Designing a nanobody against ribosomal protein bS20

A methionine, with its long, flexible, nonpolar side chain, sits among leucines and basic residues on a helix near the C-terminus of the target. That target is the small ribosomal subunit protein bS20 from candidate phyla bacteria, and the binder is a 124-residue nanobody. Every structure and outcome here comes from computer prediction, and none from an assay.

Target sequence: MPNKRAAMKDLRQSKKRQARNIKMQTHVKHSYKDIQTLLRMGKTGEATQALLAFQKTADKAARGKSVHRNKANRMKSRLMKRLAGA

Starting nanobody: QVQLQQSGGGLVQAGGSLRLSCAASGRTSSIILTGWFRQAPGKEREFVGGIKARSGKLTYADSVRGRFTISRDDAKATVYLQMNSLKPEDTAVYYCATLVPGRSGGSLYLLKIWGQGTQVTVSS

In silico complex, binder last:
Amino acid sequence: MPNKRAAMKDLRQSKKRQARNIKMQTHVKHSYKDIQTLLRMGKTGEATQALLAFQKTADKAARGKSVHRNKANRMKSRLMKRLAGA
Amino acid sequence: QVQLQQSGGGLVQAGGSLRLSCAASGRTSSIILTGWFRQAPGKEREFVGGIKARSGKLTYADSVRGRFTISRDDAKATVYLQMNSLKPEDTAVYYCATLVPGRSGGSLYLLKIWGQGTQVTVSS
Repeated sequence: MPNKRAAMKDLRQSKKRQARNIKMQTHVKHSYKDIQTLLRMGKTGEATQALLAFQKTADKAARGKSVHRNKANRMKSRLMKRLAGA
Repeated sequence: QVQLQQSGGGLVQAGGSLRLSCAASGRTSSIILTGWFRQAPGKEREFVGGIKARSGKLTYADSVRGRFTISRDDAKATVYLQMNSLKPEDTAVYYCATLVPGRSGGSLYLLKIWGQGTQVTVSS
């Protein structure tokens, strides 16, 4: 019985962490797509403001391990290249 | 690092013109975008217009389109805001800003660097 209680607690905590990670991953993905849309529309000022906010969100996700640091950097780099207009 | 020094501004009558300057120094080749912003008393800072460093693409807020022109002198690393047909509602502190990439540790980030601001006052 003690091993079953410990295993059930571990499962609940694991599911809670997974849900939090998925929520953060979803937020990062939607923010990235929104900025891509602003850039396609040529809304440079709005895209700039959104990108500055996004880098905070992406860095927070990386610190909390919801998103790998390399992925967060790649997402930021791709948006910055688009903002530069290359 | 990039530093910005603004010049120009002052008092002008409605219908008049002013030219603002934003001179960049330091690693100016890293600048992605230079923009002009303004903040009137009691209002939030608003975008006026901008220029992409590589393409030279210009963007203007609707309130200033046709009256304000952005240009640059690459040899001086300076961006200009020519303001024509000025109205009293153009009265504000004008700021230039640049976007530059930076790194800290393993993280890539975008840094916005502001000029010191200059007052533009348009009297009726």

Residues are numbered sequentially along each chain, not by an antibody scheme. Each round makes replacements in the working design, the best nanobody so far, and compares the variant with it. At the outset, the model cannot place the nanobody on the target with confidence.

Round 1. I32Y in CDR1 is combined with G106Q and S107T in CDR3, none of the old residues having a defined contact. Predicted engagement of the target is essentially unchanged, and the starting sequence stays. Y32 lies against target M80 and A84, while T107 only grazes the surface. Q106 packs against and hydrogen-bonds to target R69, and its backbone bonds to target N73. Plausible contacts alone evidently do not ensure a gain.

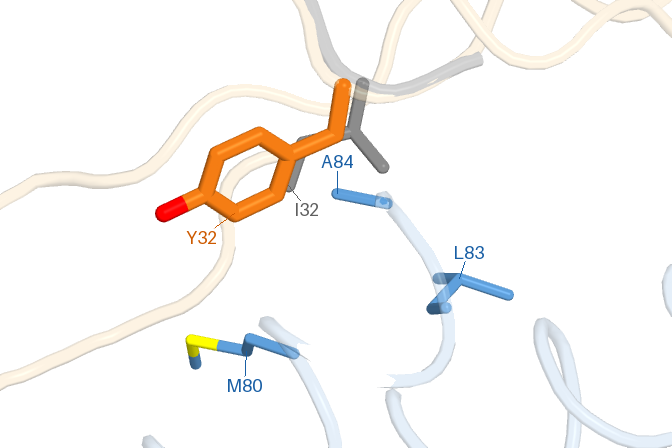
I32Y beside target M80, L83 and A84, with the old side chain gray, the new one orange and target residues blue. Here and below, any dashes link polar atoms that lie close in one sampled model; the text follows the consensus of the predictions, so the two can differ.

Round 2. L33I in CDR1 accompanies G106T, again at positions with no established partners. Relative to the working design, the variant is predicted to be an equivalent binder, and it is set aside. I33 meets target L83, and T106 makes hydrogen bonds to the same target residues as Q106, R69 and N73.

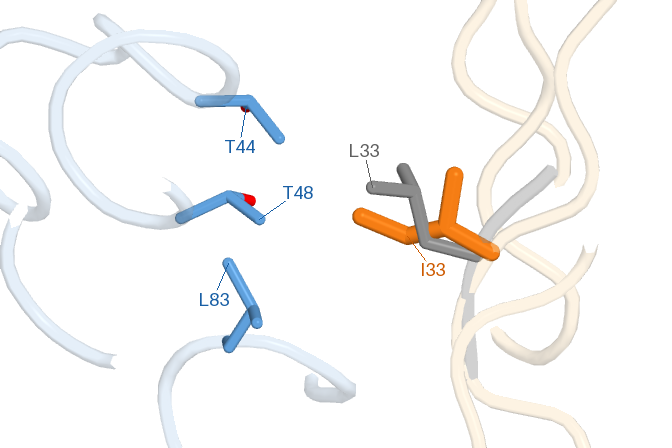
L33I with target T44, T48 and L83.

Round 3. G106N alone gives the unplaced CDR3 glycine a short amide side chain. The replacement is classed as preserving predicted affinity and is not kept. N106 bonds to target N73 through its backbone. All three polar residues tried here make that bond without a gain, which suggests it is worth little by itself.

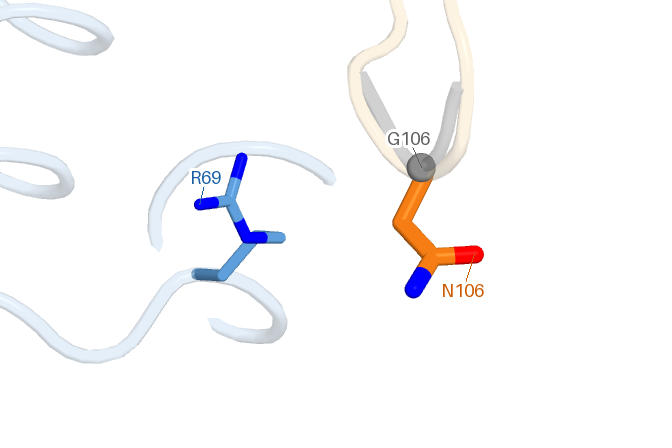
G106N with target R69.

Round 4. I32S and L108R exchange two hydrophobic residues, in CDR1 and CDR3, for polar ones; neither has a known contact. The pair is likely a setback for predicted binding and is dropped. The variant has no reliable pose either, so contacts cannot explain the decline.

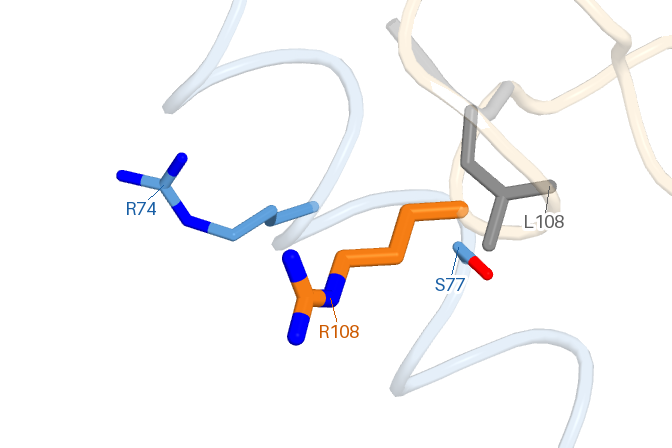
L108R near target R74 and S77, with the old binder laid onto the new pose.

Round 5. S55T in CDR2 is paired with L108P in CDR3, both still without defined partners. In sum, the prediction is a large improvement, and this variant becomes the working design. P108 rests on target N73, and its backbone hydrogen-bonds to target K76, whereas binder T55 makes no lasting contact. Proline restricts the backbone and may hold CDR3 in a shape that fits the helix, although neither replacement is tested alone.

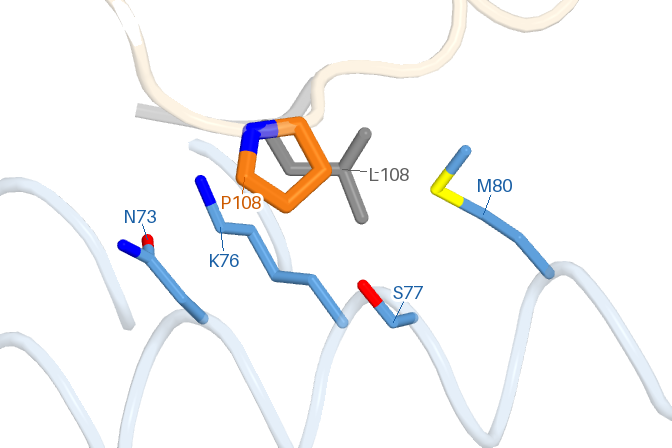
L108P with target N73, K76, S77 and M80.

Round 6. R54K shortens a CDR2 residue that hydrogen-bonds to the backbone of target G85, and P108R removes the proline from target N73 and K76. Predicted engagement falls sharply, so the working design stands. The variant can no longer be placed with confidence. Arginine frees the loop backbone and brings positive charge toward an already basic helix, a plausible cause, though R54K may contribute.

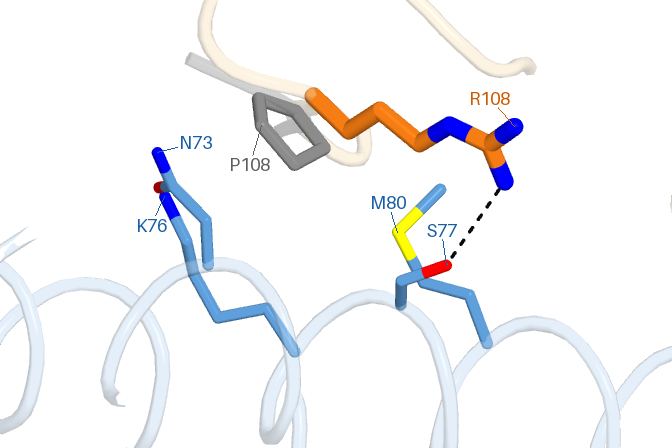
P108R with target N73, K76, S77 and M80.

Round 7. L33F enlarges a residue that brushes target T44 and T48, while Y109F removes the hydroxyl from a CDR3 tyrosine packed against target Q55. Relative to the working design, this makes a poorer predicted binder, and neither replacement is kept. F33 packs on target T44, and binder S107 and P108 gain contacts with target K76, but F109 only skims target Q55 and M80. The looser fit at 109 may outweigh those additions.

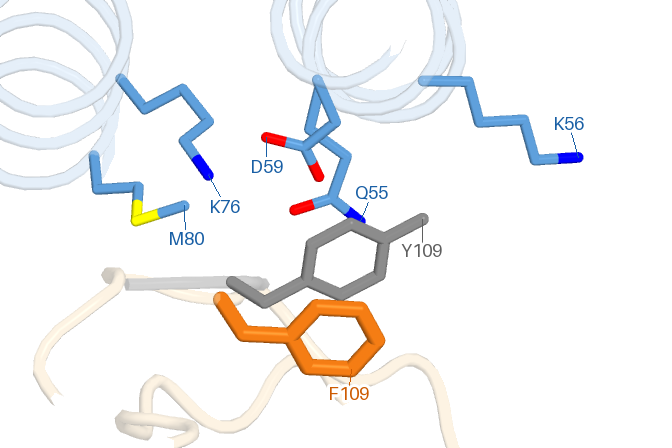
Y109F with target Q55, K56, D59, K76 and M80.

Round 8. L99S and L110T replace two CDR3 leucines. L99 touches target T48 and L52; L110 covers target L51, L52 and M80, with a backbone hydrogen bond to target Q55. The variant is classed as strongly lowering predicted affinity and is discarded. No dependable pose remains. Small hydroxyl-bearing side chains probably cannot cover this nonpolar patch, though the two losses cannot be separated.

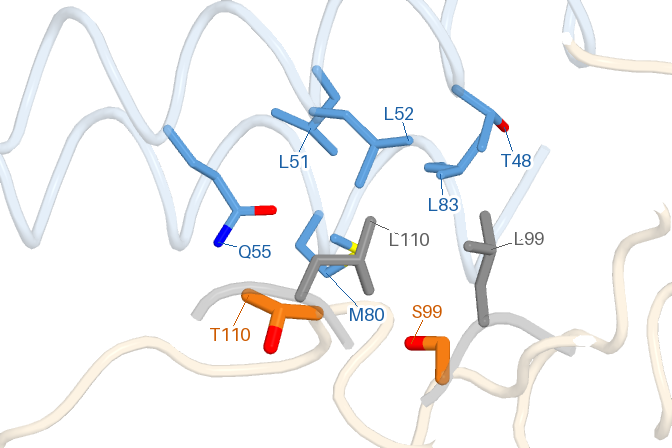
L110T and L99S with target T48, L51, L52, Q55, M80 and L83.

Round 9. R54Y, S107R and P108D come together. The old residues hydrogen-bond to target G85, N73 and K76, respectively, and the proline also packs on N73. The set is likely a major setback for predicted binding and is not carried forward. The pose again becomes uncertain. Aspartate might seem suited to a basic helix, but here any benefit fails to offset the removal of three contacting residues.

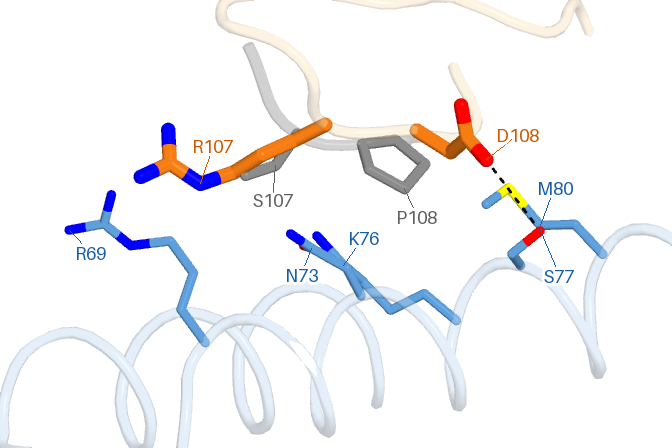
P108D and S107R with target R69, N73, K76, S77 and M80.

Round 10. L110F alone puts an aromatic ring in place of the leucine on target L51, L52 and M80. The net prediction is a large setback, and leucine stays. F110 keeps target L51, M80 and the backbone bond to Q55, but trades L52 for L83. Binder I32 loses target L83, while binder K52 gains target L83 and A86, and P108 packs on target K76. The ring may crowd its neighbours in this setting, but the contacts do not readily explain so large a drop.

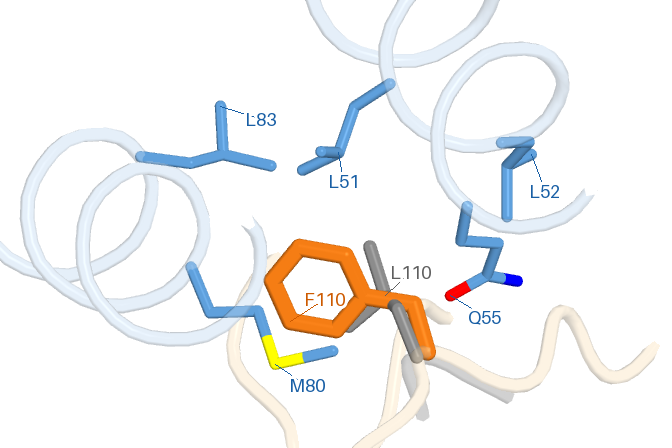
L110F with target L51, L52, Q55, M80 and L83.

Round 11. P101F replaces a CDR3 proline that only just reaches target M80. Predicted engagement strengthens, and the variant becomes the working design. F101 packs on target M80 and K81. Binder L33 now meets target T44, and binder R103 hydrogen-bonds to target S77, although it also approaches the like charge of K81. Binder Y109 and L110 lose their packing on target Q55 and L52, respectively. Aromatic rings pair well with methionine, so better coverage of M80 probably drives the gain.

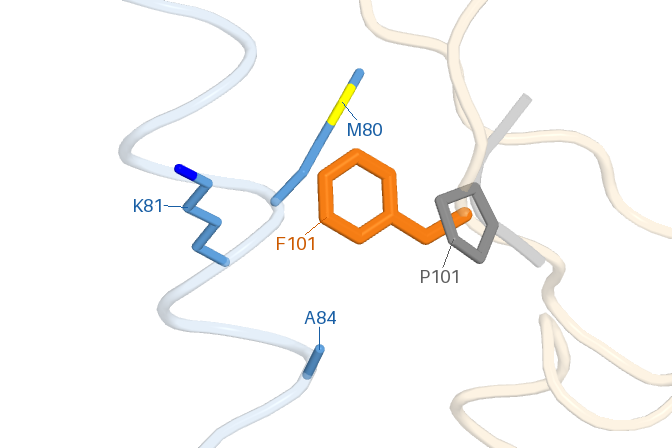
P101F with target M80, K81 and A84.

Round 12. K52F in CDR2 joins L110F and K112Q in CDR3. Binder K52 hydrogen-bonds to the backbone of target A86, L110 packs on target L51 and M80, and K112 lightly touches target L52. Relative to the working design, the variant is a better predicted binder, and all three replacements are carried forward. F52 spans target T44, L83 and A86, F110 adds target K76, L79 and L83, and Q112 packs on target L52. Binder F47, in the framework, gains target T44 and G45, and binder T55 gains target G85, while binder I32, R54 and L99 each give up a contact. Broader nonpolar coverage and two fewer positive charges may both help. No single replacement can take the credit, but the contrast with round 10 suggests that the value of F110 depends on its neighbours.

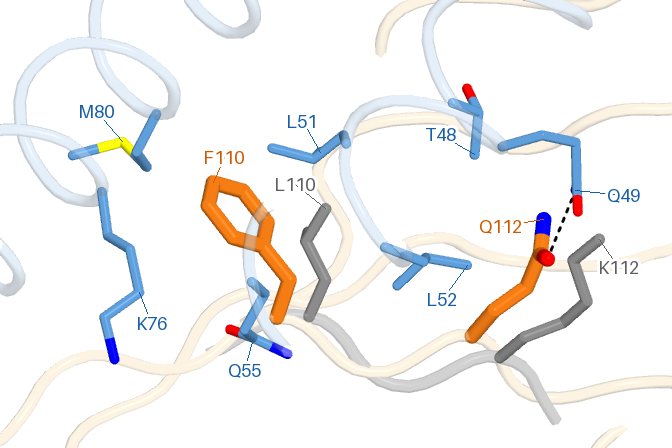
L110F and K112Q with target T48, Q49, L51, L52, Q55, K76 and M80.

Round 13. I32V trims one carbon from the CDR1 residue resting on target L83. It is classed as preserving predicted affinity, and isoleucine is retained. V32 reaches the same leucine, so the extra carbon appears dispensable.

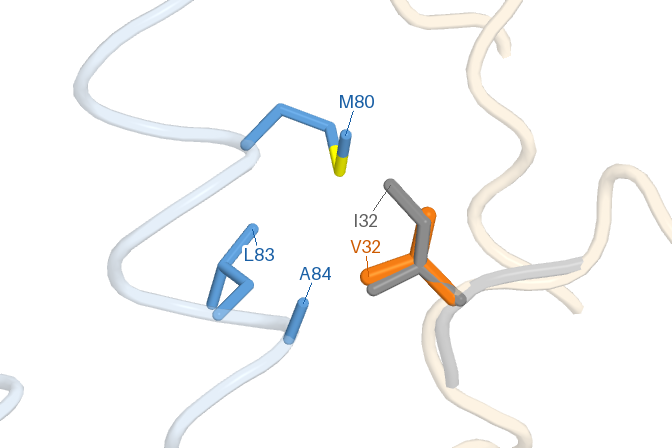
I32V with target M80, L83 and A84.

Round 14. F101L, P108M and F110L remove three rings from CDR3. F101 covers target M80, P108 meets target N73 and K76, and F110 spans target L51, K76, L79, M80 and L83. The combination is likely a setback for predicted binding and is not kept. L101 still touches M80, but L110 packs only on L51 and M80, and M108 shifts to target S77 and K81 without the backbone bond to K76. Binder F47 and T59 leave target T44, while other contacts form at target A84 to A86. Reduced coverage and a looser loop are both plausible causes.

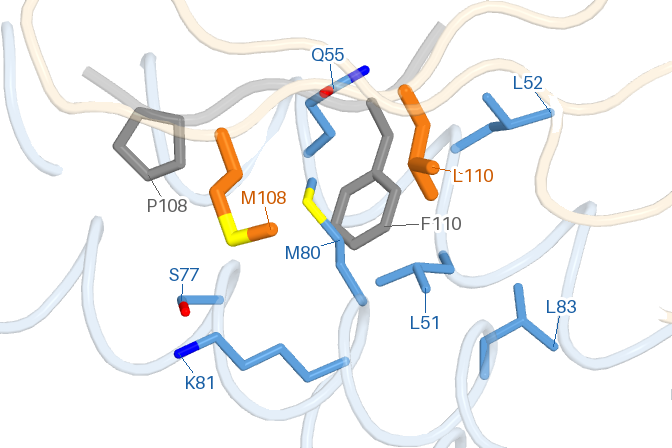
F110L and P108M with target L51, L52, Q55, S77, M80, K81 and L83.

Round 15. L33F enlarges the leucine now packed on target T44, and P108R replaces the proline on target N73 and K76. Overall, the prediction is a large setback, leaving the working design as it is. The model finds no trustworthy pose. F33 keeps a pose in round 7, whereas all three variants with R108 lack one, so arginine is the stronger suspect, although it is never tested alone.

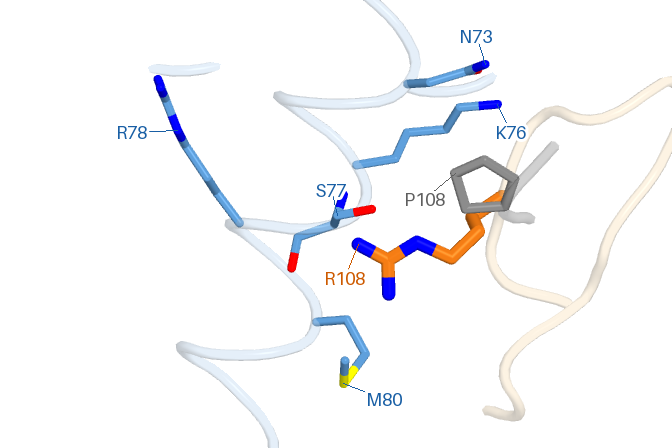
P108R with target N73, K76, S77, R78 and M80, the variant laid onto the earlier design's pose.

Round 16. F110Y adds a hydroxyl to the ring lying among target L51, K76, L79, M80 and L83. Predicted engagement wanes, and phenylalanine stays. Y110 gains a hydrogen bond to the backbone of target K76 and packs on target Q55, but loses L79 and L83; binder L99 also loses target L51. The new bond apparently does not repay the lost hydrophobic packing.

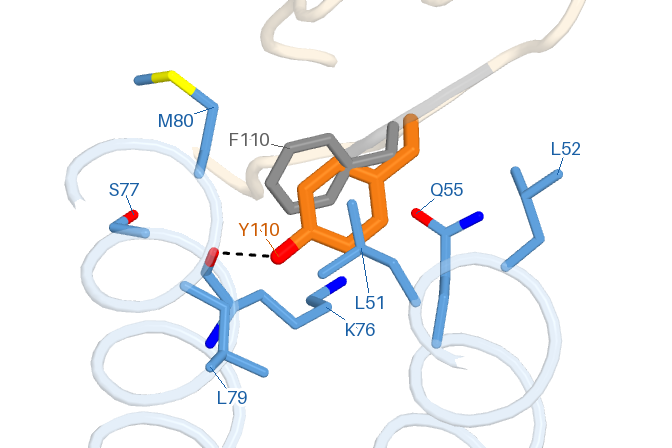
F110Y with target L51, L52, Q55, K76, S77, L79 and M80.

Round 17. F110H puts a smaller, more polar ring in place of the same phenylalanine, which also bonds through its backbone to target Q55. Relative to the working design, it makes a far poorer predicted binder and is dropped. The pose is no longer confident. Together with tyrosine, this suggests that an aromatic ring here must also be nonpolar.

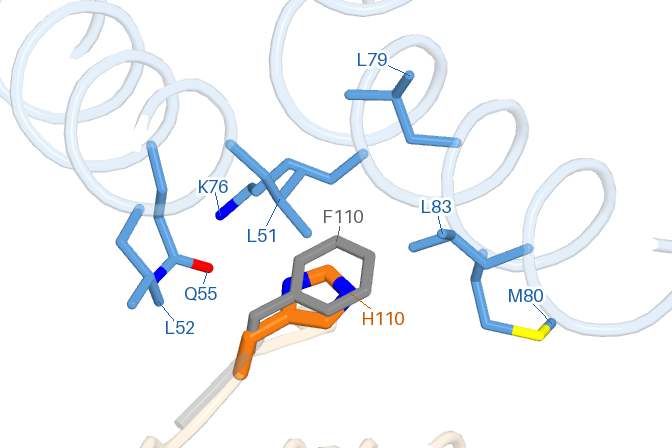
F110H with target L51, L52, Q55, K76, L79, M80 and L83, the variant laid onto the earlier design's pose.

The best design overall is that of round 12, carrying K52F, S55T, P101F, L108P, L110F and K112Q. It has a confidently modelled interface and is predicted to bind far better than the starting nanobody.

Final nanobody: QVQLQQSGGGLVQAGGSLRLSCAASGRTSSIILTGWFRQAPGKEREFVGGIFARTGKLTYADSVRGRFTISRDDAKATVYLQMNSLKPEDTAVYYCATLVFGRSGGSPYFLQIWGQGTQVTVSS

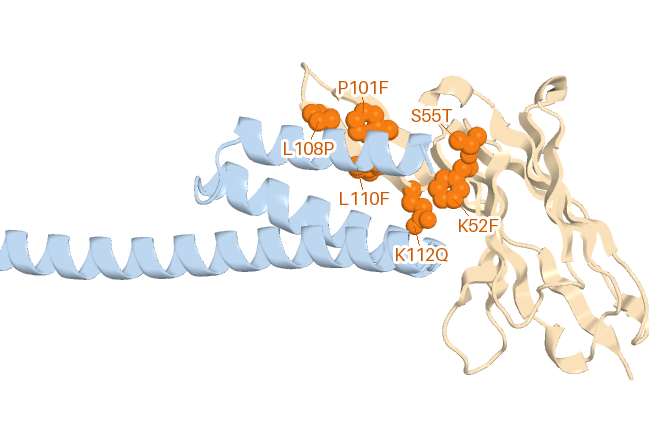
The whole final complex, with the target pale blue, the binder pale orange and side chains that differ from the start as orange spheres.

For this target, the predictions favor nonpolar coverage of the patch formed by M80, L51, L79 and L83. Binder CDR3 supplies most of it, with phenylalanine at 101 on the methionine and leucine at 99 on target T48 and L51. Position 110 needs a hydrophobic side chain and bonds through its backbone to target Q55. Phenylalanine suits it in the company of binder F52, F101 and Q112, but fares much worse than leucine without them.

Around that core, the predictions favor proline at binder 108 against target N73 and K76, and accommodate a neutral glutamine at 112 on target L52. Binder L33, F47, F52 and T59 gather on target T44, binder T55 and K57 meet the target's C-terminus, and either isoleucine or valine at binder 32 serves target L83. The predictions disfavor polar side chains at binder 110 and, on the less certain evidence of combined replacements, a small polar residue at 99 or a charge at 108. They also argue against giving up hydrophobic packing for the sake of one more hydrogen bond.